Scientist: A tryptophan on one helix marks this site on an AraC effector-binding domain-containing protein. The target reads: MQPRIETIAAKTLVGMRLTMSLTHNRTSDLWRAFMPLRHQIANQLSTELISLQTYPAGYFDAFNPAVEFEKWALAEMSDVGNVPDKMQAFTLPGGLYAVFLDKGSSSDTRTIQYIFTTWLPASAYELDHRPHFEVLGANYKNADPHSEEEIWIPIRPKTMAIPI

The starting minibinder, 73 residues long, reads: MVEEELKKYVEELEKVEKELEKLYYKFEKKGGPINEKIVDALMVAMQNTKETRRAVEFLIIFYKKAEKEEKKQ

Modelled complex:
Amino acid sequence: MQPRIETIAAKTLVGMRLTMSLTHNRTSDLWRAFMPLRHQIANQLSTELISLQTYPAGYFDAFNPAVEFEKWALAEMSDVGNVPDKMQAFTLPGGLYAVFLDKGSSSDTRTIQYIFTTWLPASAYELDHRPHFEVLGANYKNADPHSEEEIWIPIRPKTMAIPI
Amino acid sequence: MVEEELKKYVEELEKVEKELEKLYYKFEKKGGPINEKIVDALMVAMQNTKETRRAVEFLIIFYKKAEKEEKKQ
């Protein structure tokens, strides 16, 4: 299954963050803190919510579940004028992304395992060092009963091998 | 195969995550103060399930890398 390839401008997001790892998971603490306060976000552009990860350089080169990364619970806002007291602004870098959709019962196209071990190696792209994120509610406005999530993977064209 | 057992777990966790997602949007559509609390709880549950699935997925990725390194020897 093929993702769509999309280029976007940078976006202003606002929300909360926590540092965590696979062995010290704080995801529930993050979302438990964020969800009751999400309505304080003035100028929210949509009802979509964003789960975002910023990984340290080299995170995917060697597997170590204790390596820390930053996770965000975010919403998009039109400007940074009124960031709520317990929240922070985050500038999502623009650029090229591979976007994977959940189309109902097909589960393999939503998984990081599939993307990293199957799709990405066979593609014309490699990972770019920018945030990874999921958009929750992406198809809500289209009244799609089967798909409400997108998985966004930052990519760049592979460096072409020069023929010798 | 450990990899195939882990993939089966990924599939089951995705099914649970999908059902939680359907419930989330059903209650979000209803609106109101009681349903907002249910929505908050469903988001937390959905995110916990997603992170568990990711931990299992990283194990699969690690297993494949480890197999590759052993074959180089």
């Amino acid at each position: 299954m093929q993702p769509r390839i999309e280029t976007i401008a940078a976006k202003t997001l606002v929300g909360m963050r926590l540092t965590m790892s696979l062995t010290h998971n704080r995801t529930s603490d993050l979302w438990r803190a964020f969800m009751p306060l999400r309505h304080q976000i003035a100028n929210q552009l949509s009802t979509e919510l964003i789960s975002l990860q910023t990984y340290p350089a080299g995170y995917f080169d060697a597997f170590n579940p204790a390596v820390e990364f930053e996770k965000w619970a975010l919403a998009e806002m039109s400007d940074v004028g009124n960031v709520p007291d317990k929240m922070q602004a985050f500038t999502l870098p623009g650029g090229l992304y591979a976007v994977f959709l959940d189309k109902g019962s097909s589960s393999d196209t939503r998984t990081i395992q599939y993307i990293f071990t199957t799709w990405l190696p066979a593609s014309a792209y490699e990972l770019d060092h920018r945030p990874h994120f999921e958009v929750l509610g992406a198809n809500y406005k289209n009244a799609d009963p089967h798909s409400e999530e997108e998985i966004w993977i930052p990519i760049r064209p592979k460096t072409m091998a020069i023929p010798i | 195969m450990v990899e195939e057992e882990l993939k089966k777990y990924v599939e089951e966790l995705e099914k649970v995550e999908k059902e939680l997602e359907k419930l989330y949007y059903k209650f979000e559509k209803k609106g109101g103060p009681i349903n907002e609390k249910i929505v908050d709880a469903l988001m937390v549950a959905m995110q916990n399930t997603k992170e568990t699935r990711r931990a299992v997925e990283f194990l699969i990725i690690f297993y494949k890398k480890a197999e590759k390194e052993e074959k180089k020897q």

Colleague: That tryptophan is the target's W31, facing the binder's second helix. Every structure and binding verdict here is computed, with no measurement behind it. Swapped residues are the binder's and their partners the target's. Each mutant is built on, and compared with, the incumbent, the best design so far.

Scientist: In helix 2, M43 rests on W31, M35 and L136, while R54 bonds to Q53 and E134. What about M43Y/R54F?

Colleague: Predicted binding is weaker. Y43 adds L49, and F54 trades polar bonds for packing on I112 and E134. Either swap could be responsible.

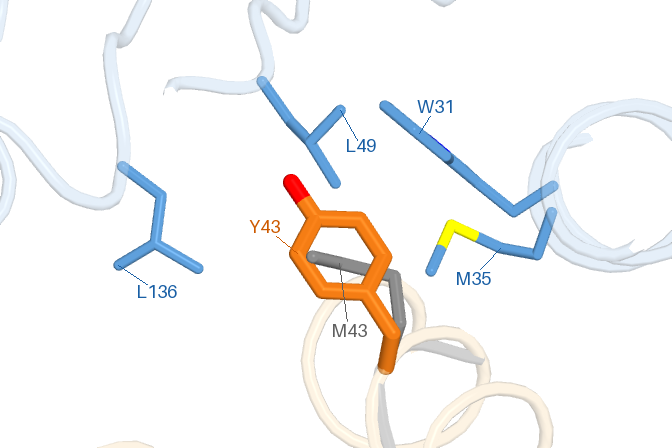
M43Y beside W31, M35, L49 and L136, with the old side chain gray, the new orange and target residues blue. Throughout, dashed lines are the polar contacts of just the one model drawn; the text follows the consensus of the predictions, so the two can differ.

Scientist: K64E/K65Y? K64 grazes Q113 and T117; K65 hydrogen-bonds to the backbone of F60 and D61.

Colleague: Predicted affinity decreases. E64 remains peripheral and Y65 finds no steady partner, so the lost backbone bonds may matter.

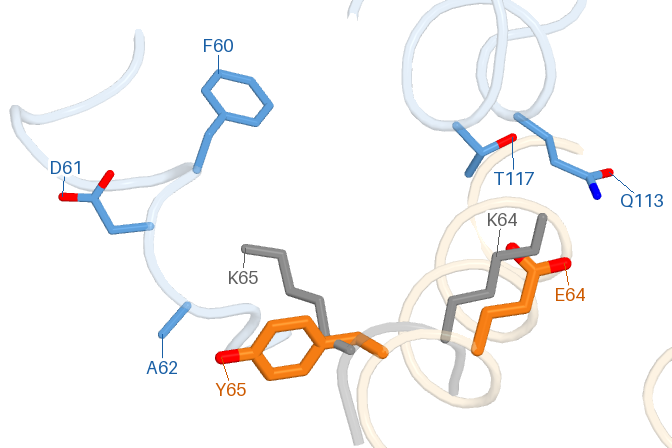
K64E/K65Y near F60, D61, Q113 and T117.

Scientist: F58 lies against L22, F60 and I112, and I61 against I112, Q113 and F116. And F58D/I61L?

Colleague: The modelled interaction gets much weaker. The binder shifts, D58 meets F63 and Q113, and L61 keeps only Q113. Carboxylate probably suits this greasy patch poorly.

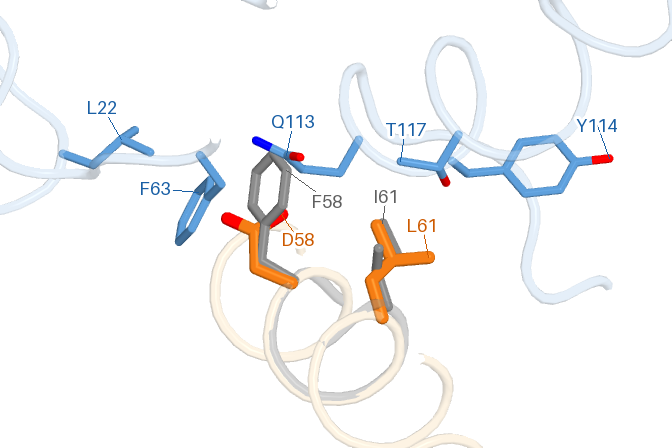
F58D/I61L near L22, F63 and Q113, with the old binder laid onto the new pose.

Scientist: Y25Q/E51Q? Y25, in helix 1, contacts G137 and Y140; E51 touches T27 and pairs with K71.

Colleague: Predicted affinity increases, making this the incumbent. Q25 just brushes E148, while Q51 keeps T27 and hydrogen-bonds to K71. Those contacts don't explain the gain.

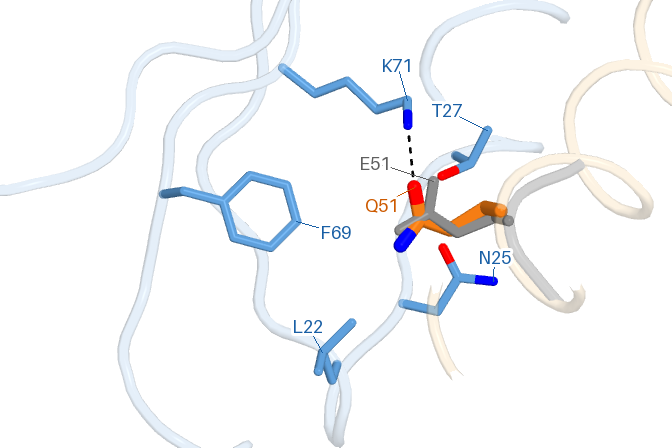
E51Q beside T27 and K71.

Scientist: E21 skims E148, E36 bonds to R38 and H39, D40 meets M35 and R38, and K50 pairs with E149. How does E21Y/E36I/D40E/K50T fare?

Colleague: Predicted binding is far weaker, and no reliable placement emerges. Losing charge pairs might contribute, but four swaps obscure the cause.

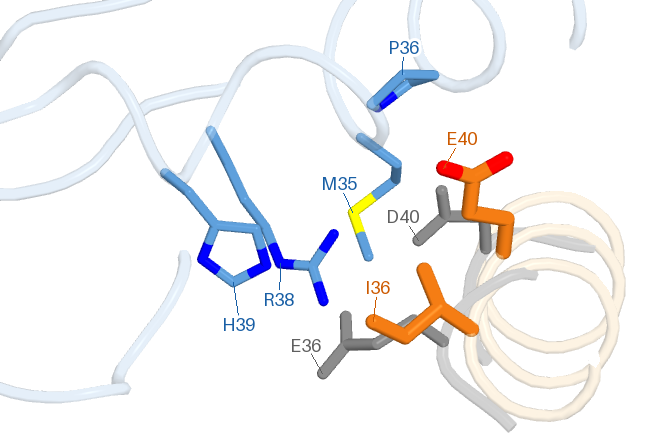
E36I/D40E near M35, R38 and H39, with the mutant laid onto the earlier pose.

Scientist: K18E/M43F? K18 pairs with D102 and contacts K103 and G104; M43 sits on W31, M35 and L136.

Colleague: That is predicted to be harmful. F43 adds L49, but E18 hardly reaches the target. Reversing the charge facing acidic D102 plausibly costs something.

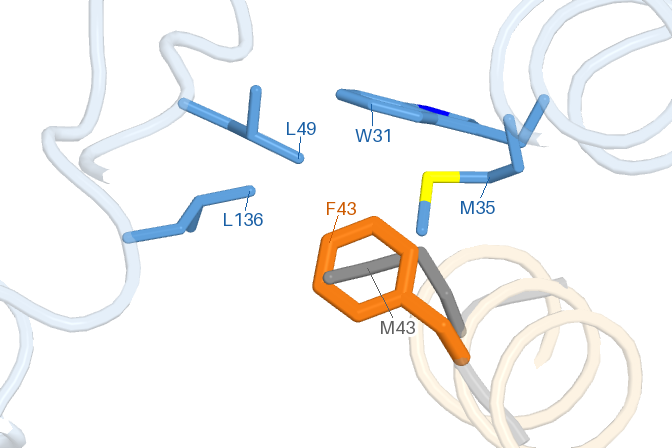
M43F among W31, M35, L49 and L136.

Scientist: E57 hydrogen-bonds to T111 and the backbone of I112 and Q113, and I60 leans on Q113. What happens with E57K/I60E?

Colleague: Predicted affinity is much lower. The binder moves, K57 pairs with D108, and E60 loses steady contact. Lysine cannot accept hydrogen bonds from backbone amides as glutamate can, a likely cost.

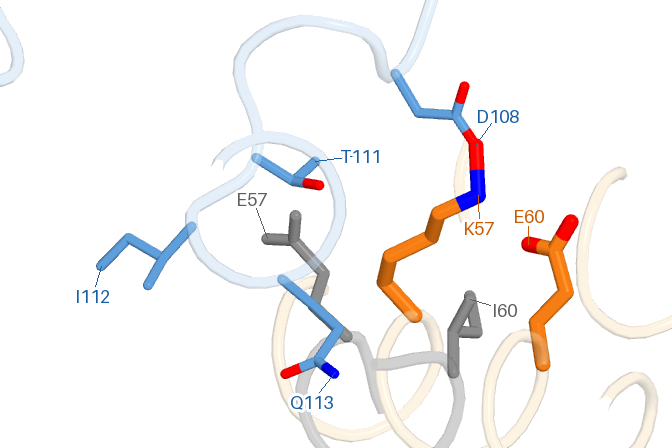
E57K/I60E near D108, T111, I112 and Q113.

Scientist: E36N/Q47W? E36 holds R38 and H39, and Q47 rests on W31.

Colleague: Predicted binding is much weaker. N36 disengages, and W47 touches W31, S51 and L136. The binder shifts and its M43 leaves W31, perhaps through crowding.

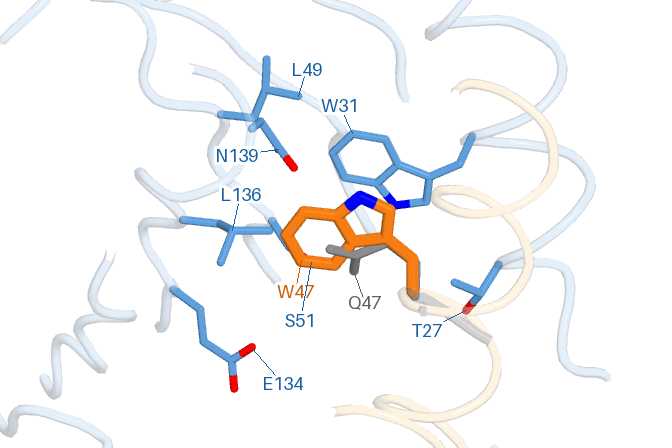
Q47W beside W31, S51 and L136.

Scientist: Take M43F/R54F/F58M/F62Q. M43 covers W31, R54 bonds to Q53 and E134, F58 touches L22, Y55 and F60, and F62 touches F60, A62 and F63.

Colleague: Together they are predicted to be harmless, with no clear gain, so the incumbent stays. F43 adds L49, F54 meets L22 and I112, M58 keeps L22 and F60, and Q62 bonds to F63's backbone. Gains and losses may cancel.

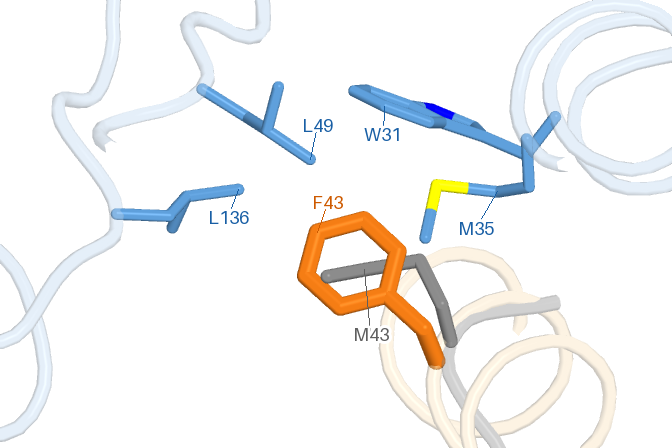
M43F against W31, M35, L49 and L136.

Scientist: E11T/F62P? E11 has no steady partner; F62 spans F60, A62 and F63.

Colleague: The modelled interaction gets weaker. T11 stays unengaged and P62 retains only F63. Proline probably also strains the helix.

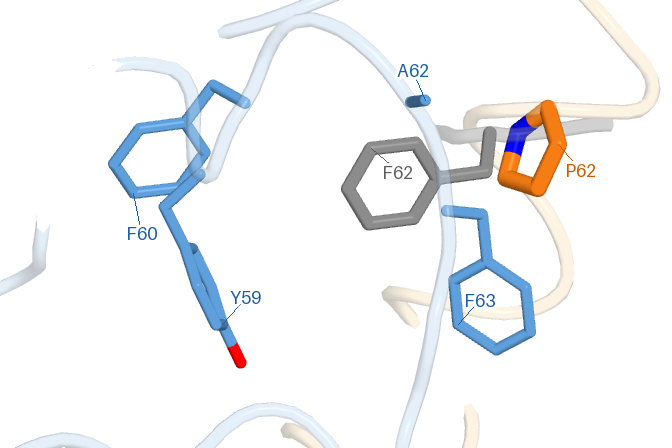
F62P near F60, A62 and F63.

Scientist: K7 grazes Q113, E14 sits near like-charged D102, D40 meets M35 and R38, and M43 covers W31, M35 and L136. And K7Y/E14L/D40S/M43E?

Colleague: Predicted affinity decreases sharply. Y7 reaches Q113 and L14 reaches T111, but S40 loses the salt bridge and E43 brings charge against W31, M35 and L49. The latter two look likelier causes.

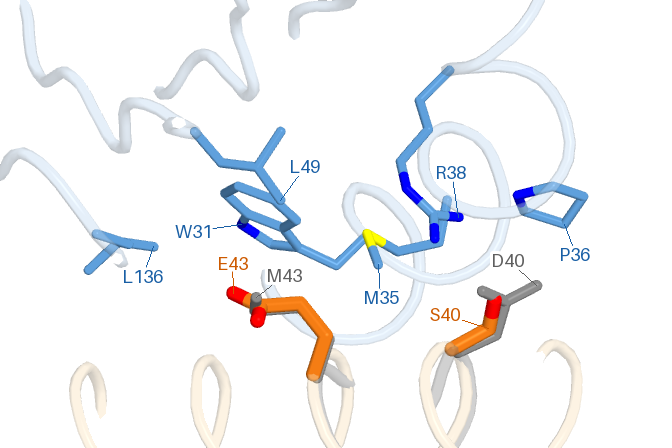
D40S/M43E near W31, M35, R38 and L49.

Scientist: Q47R/R53L? Q47 contacts W31, and R53 scarcely touches T111.

Colleague: Predicted affinity is lower. L53 has no steady partner, and R47 adds L136 and salt bridges to E134 and E149. The binder's R54 loses its bond to Q53, so the arginines may compete.

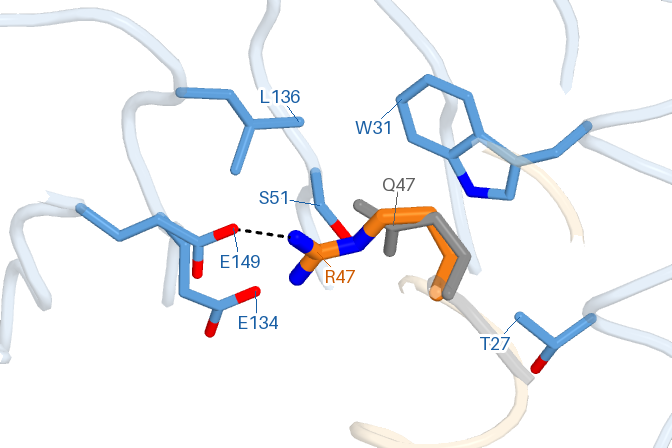
Q47R near W31, E134, L136 and E149.

Scientist: E21D/K22R/R54F/K64I? E21 skims E148, K22 lacks a steady partner, R54 bonds to Q53 and E134, and K64 touches T117.

Colleague: Predicted binding is stronger, and this becomes the incumbent. D21 lies near like-charged E148, R22 stays free, F54 rests on I112 and E134, and I64 keeps T117. Nonpolar packing may help, though R54F brought no net gain in earlier combinations.

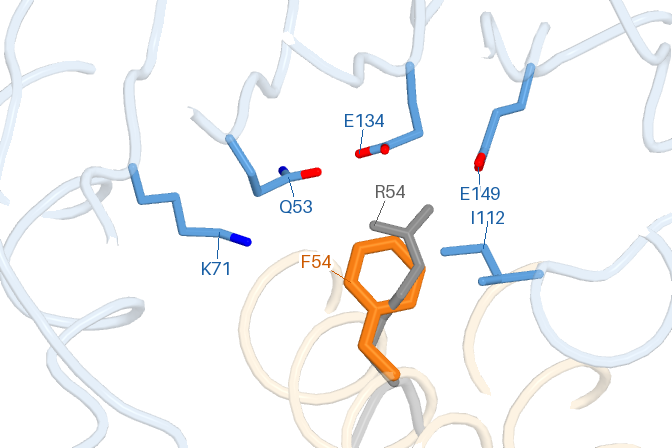
R54F beside Q53, I112 and E134.

Scientist: M43F/A55G? M43 still covers W31, M35 and L136; A55 brushes L22.

Colleague: Predicted affinity decreases. F43 adds L49, G55 still brushes L22, and the binder's K18 loses its D102 salt bridge. Glycine may also loosen the helix.

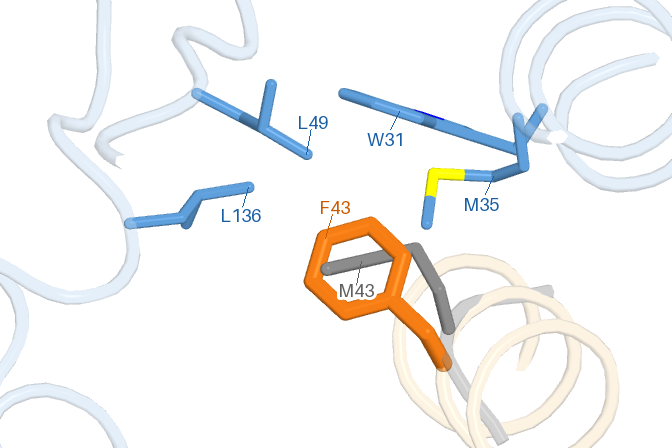
M43F near W31, M35, L49 and L136.

Scientist: M43F/F58M? M43 has those same partners, and F58 now touches L22, Y55, Y59, F60 and I112.

Colleague: The pair is predicted to be harmful. F43 again adds L49, M58 contacts only F60 and F63, and the K18 bridge again disappears. Either swap might disturb the fit.

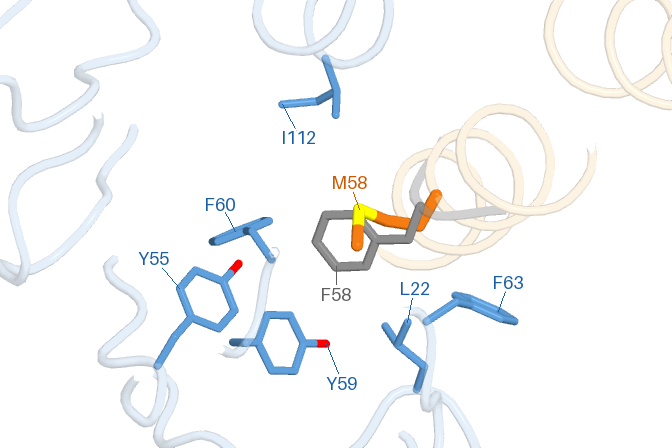
F58M near L22, Y55, Y59, F60, F63 and I112.

Scientist: And K7R/F58M, with K7 grazing Q113 and F58 in that same cluster?

Colleague: Predicted affinity is about unchanged, and the incumbent stays. R7 hydrogen-bonds to Q113, M58 touches L22, F60 and F63, and the binder's F54 spreads onto L22, Y55 and F60. That casts suspicion on M43F in the previous mutant, unless K7R compensates here.

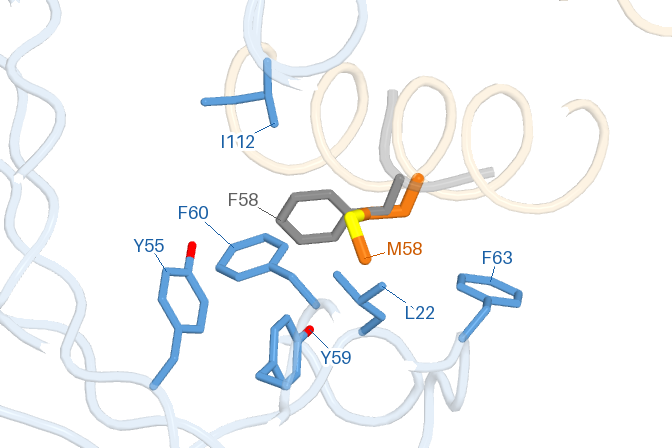
F58M among L22, F60 and F63.

Scientist: K7Q/E57F/I60M/F62L? K7 and I60 sit by Q113, E57 bonds to T111, I112 and Q113, and F62 spans F60, A62 and F63.

Colleague: The modelled interaction gets far weaker. Q7 bonds to Q113, M60 barely reaches it, and L62 keeps only F63. F57 touches I112, Q113 and T117 without hydrogen bonds, a plausible cause.

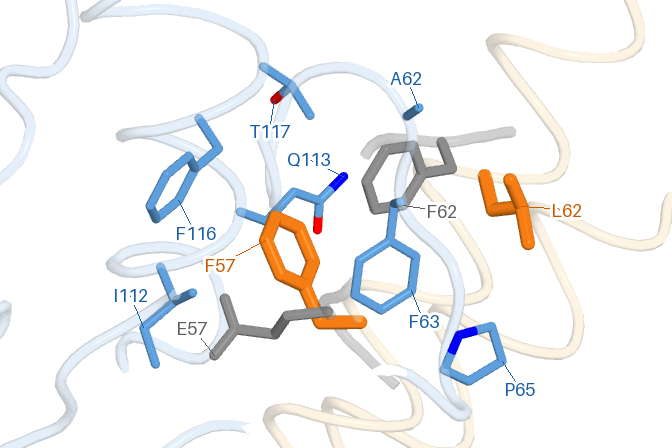
E57F/F62L near F63, I112, Q113 and T117.

Scientist: R22K/E57M? R22 has no steady partner, and E57 makes those same hydrogen bonds.

Colleague: Predicted binding is much weaker. K22 stays free, while M57 touches I112 and Q113 but loses the bonds. Since R22K merely restores the starting residue away from the target, E57M is very likely responsible.

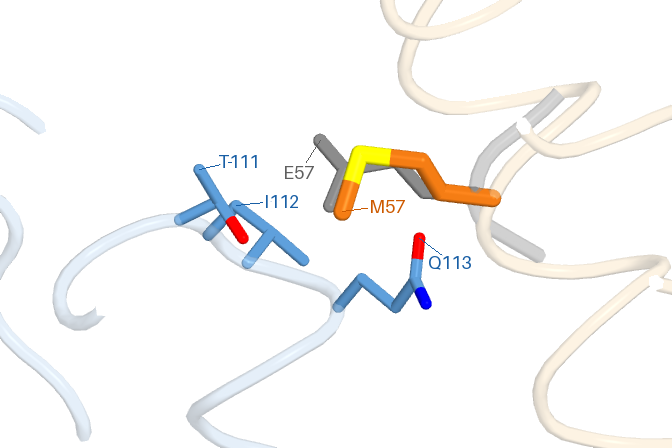
E57M beside T111, I112 and Q113.

Scientist: M43F/V44A? M43 covers W31, M35 and L136, and V44 touches S28, W31 and R32.

Colleague: Predicted affinity is lower. F43 adds L49, but A44 loses S28 and the K18 bridge goes. Reduced packing or a nudge from the ring could explain it.

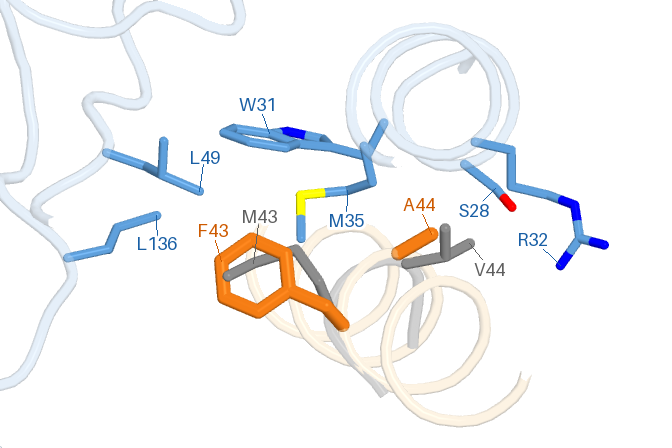
M43F/V44A near S28, W31, R32, M35 and L49.

Scientist: Which design comes out best?

Colleague: The incumbent carrying Y25Q/E51Q and E21D/K22R/R54F/K64I. Its interface is confidently modelled, and its predicted binding is stronger than the start's. It reads: MVEEELKKYVEELEKVEKELDRLYQKFEKKGGPINEKIVDALMVAMQNTKQTRFAVEFLIIFYIKAEKEEKKQ

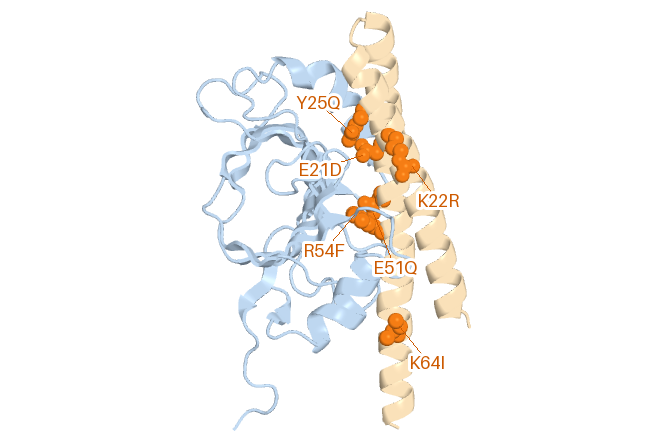
The final complex, target pale blue and binder pale orange, with side chains that differ from the start as orange spheres.

Scientist: What does this target want from a binder?

Colleague: No swap was tested alone, so single positions are inferences. The predictions most clearly favor glutamate at binder position 57, bonding to the target's T111 and the backbone of I112 and Q113. Around it they favor nonpolar side chains: F54, F58 or perhaps methionine, I60, I61 and F62, covering the target's L22, F60, F63, I112 and Q113. Against the target's W31 they favor the binder's M43, V44 and Q47.

At the edges, they favor keeping the binder's E36 and D40 by R38, K18 by D102, K50 by E149, Q51 by K71, and K65 on the backbone of F60. They disfavor replacing E57, putting acids at binder positions 43 or 58, and placing proline or glycine in helix 2. Larger side chains at 43 or 47 add contacts, yet no mutant carrying them improves predicted binding.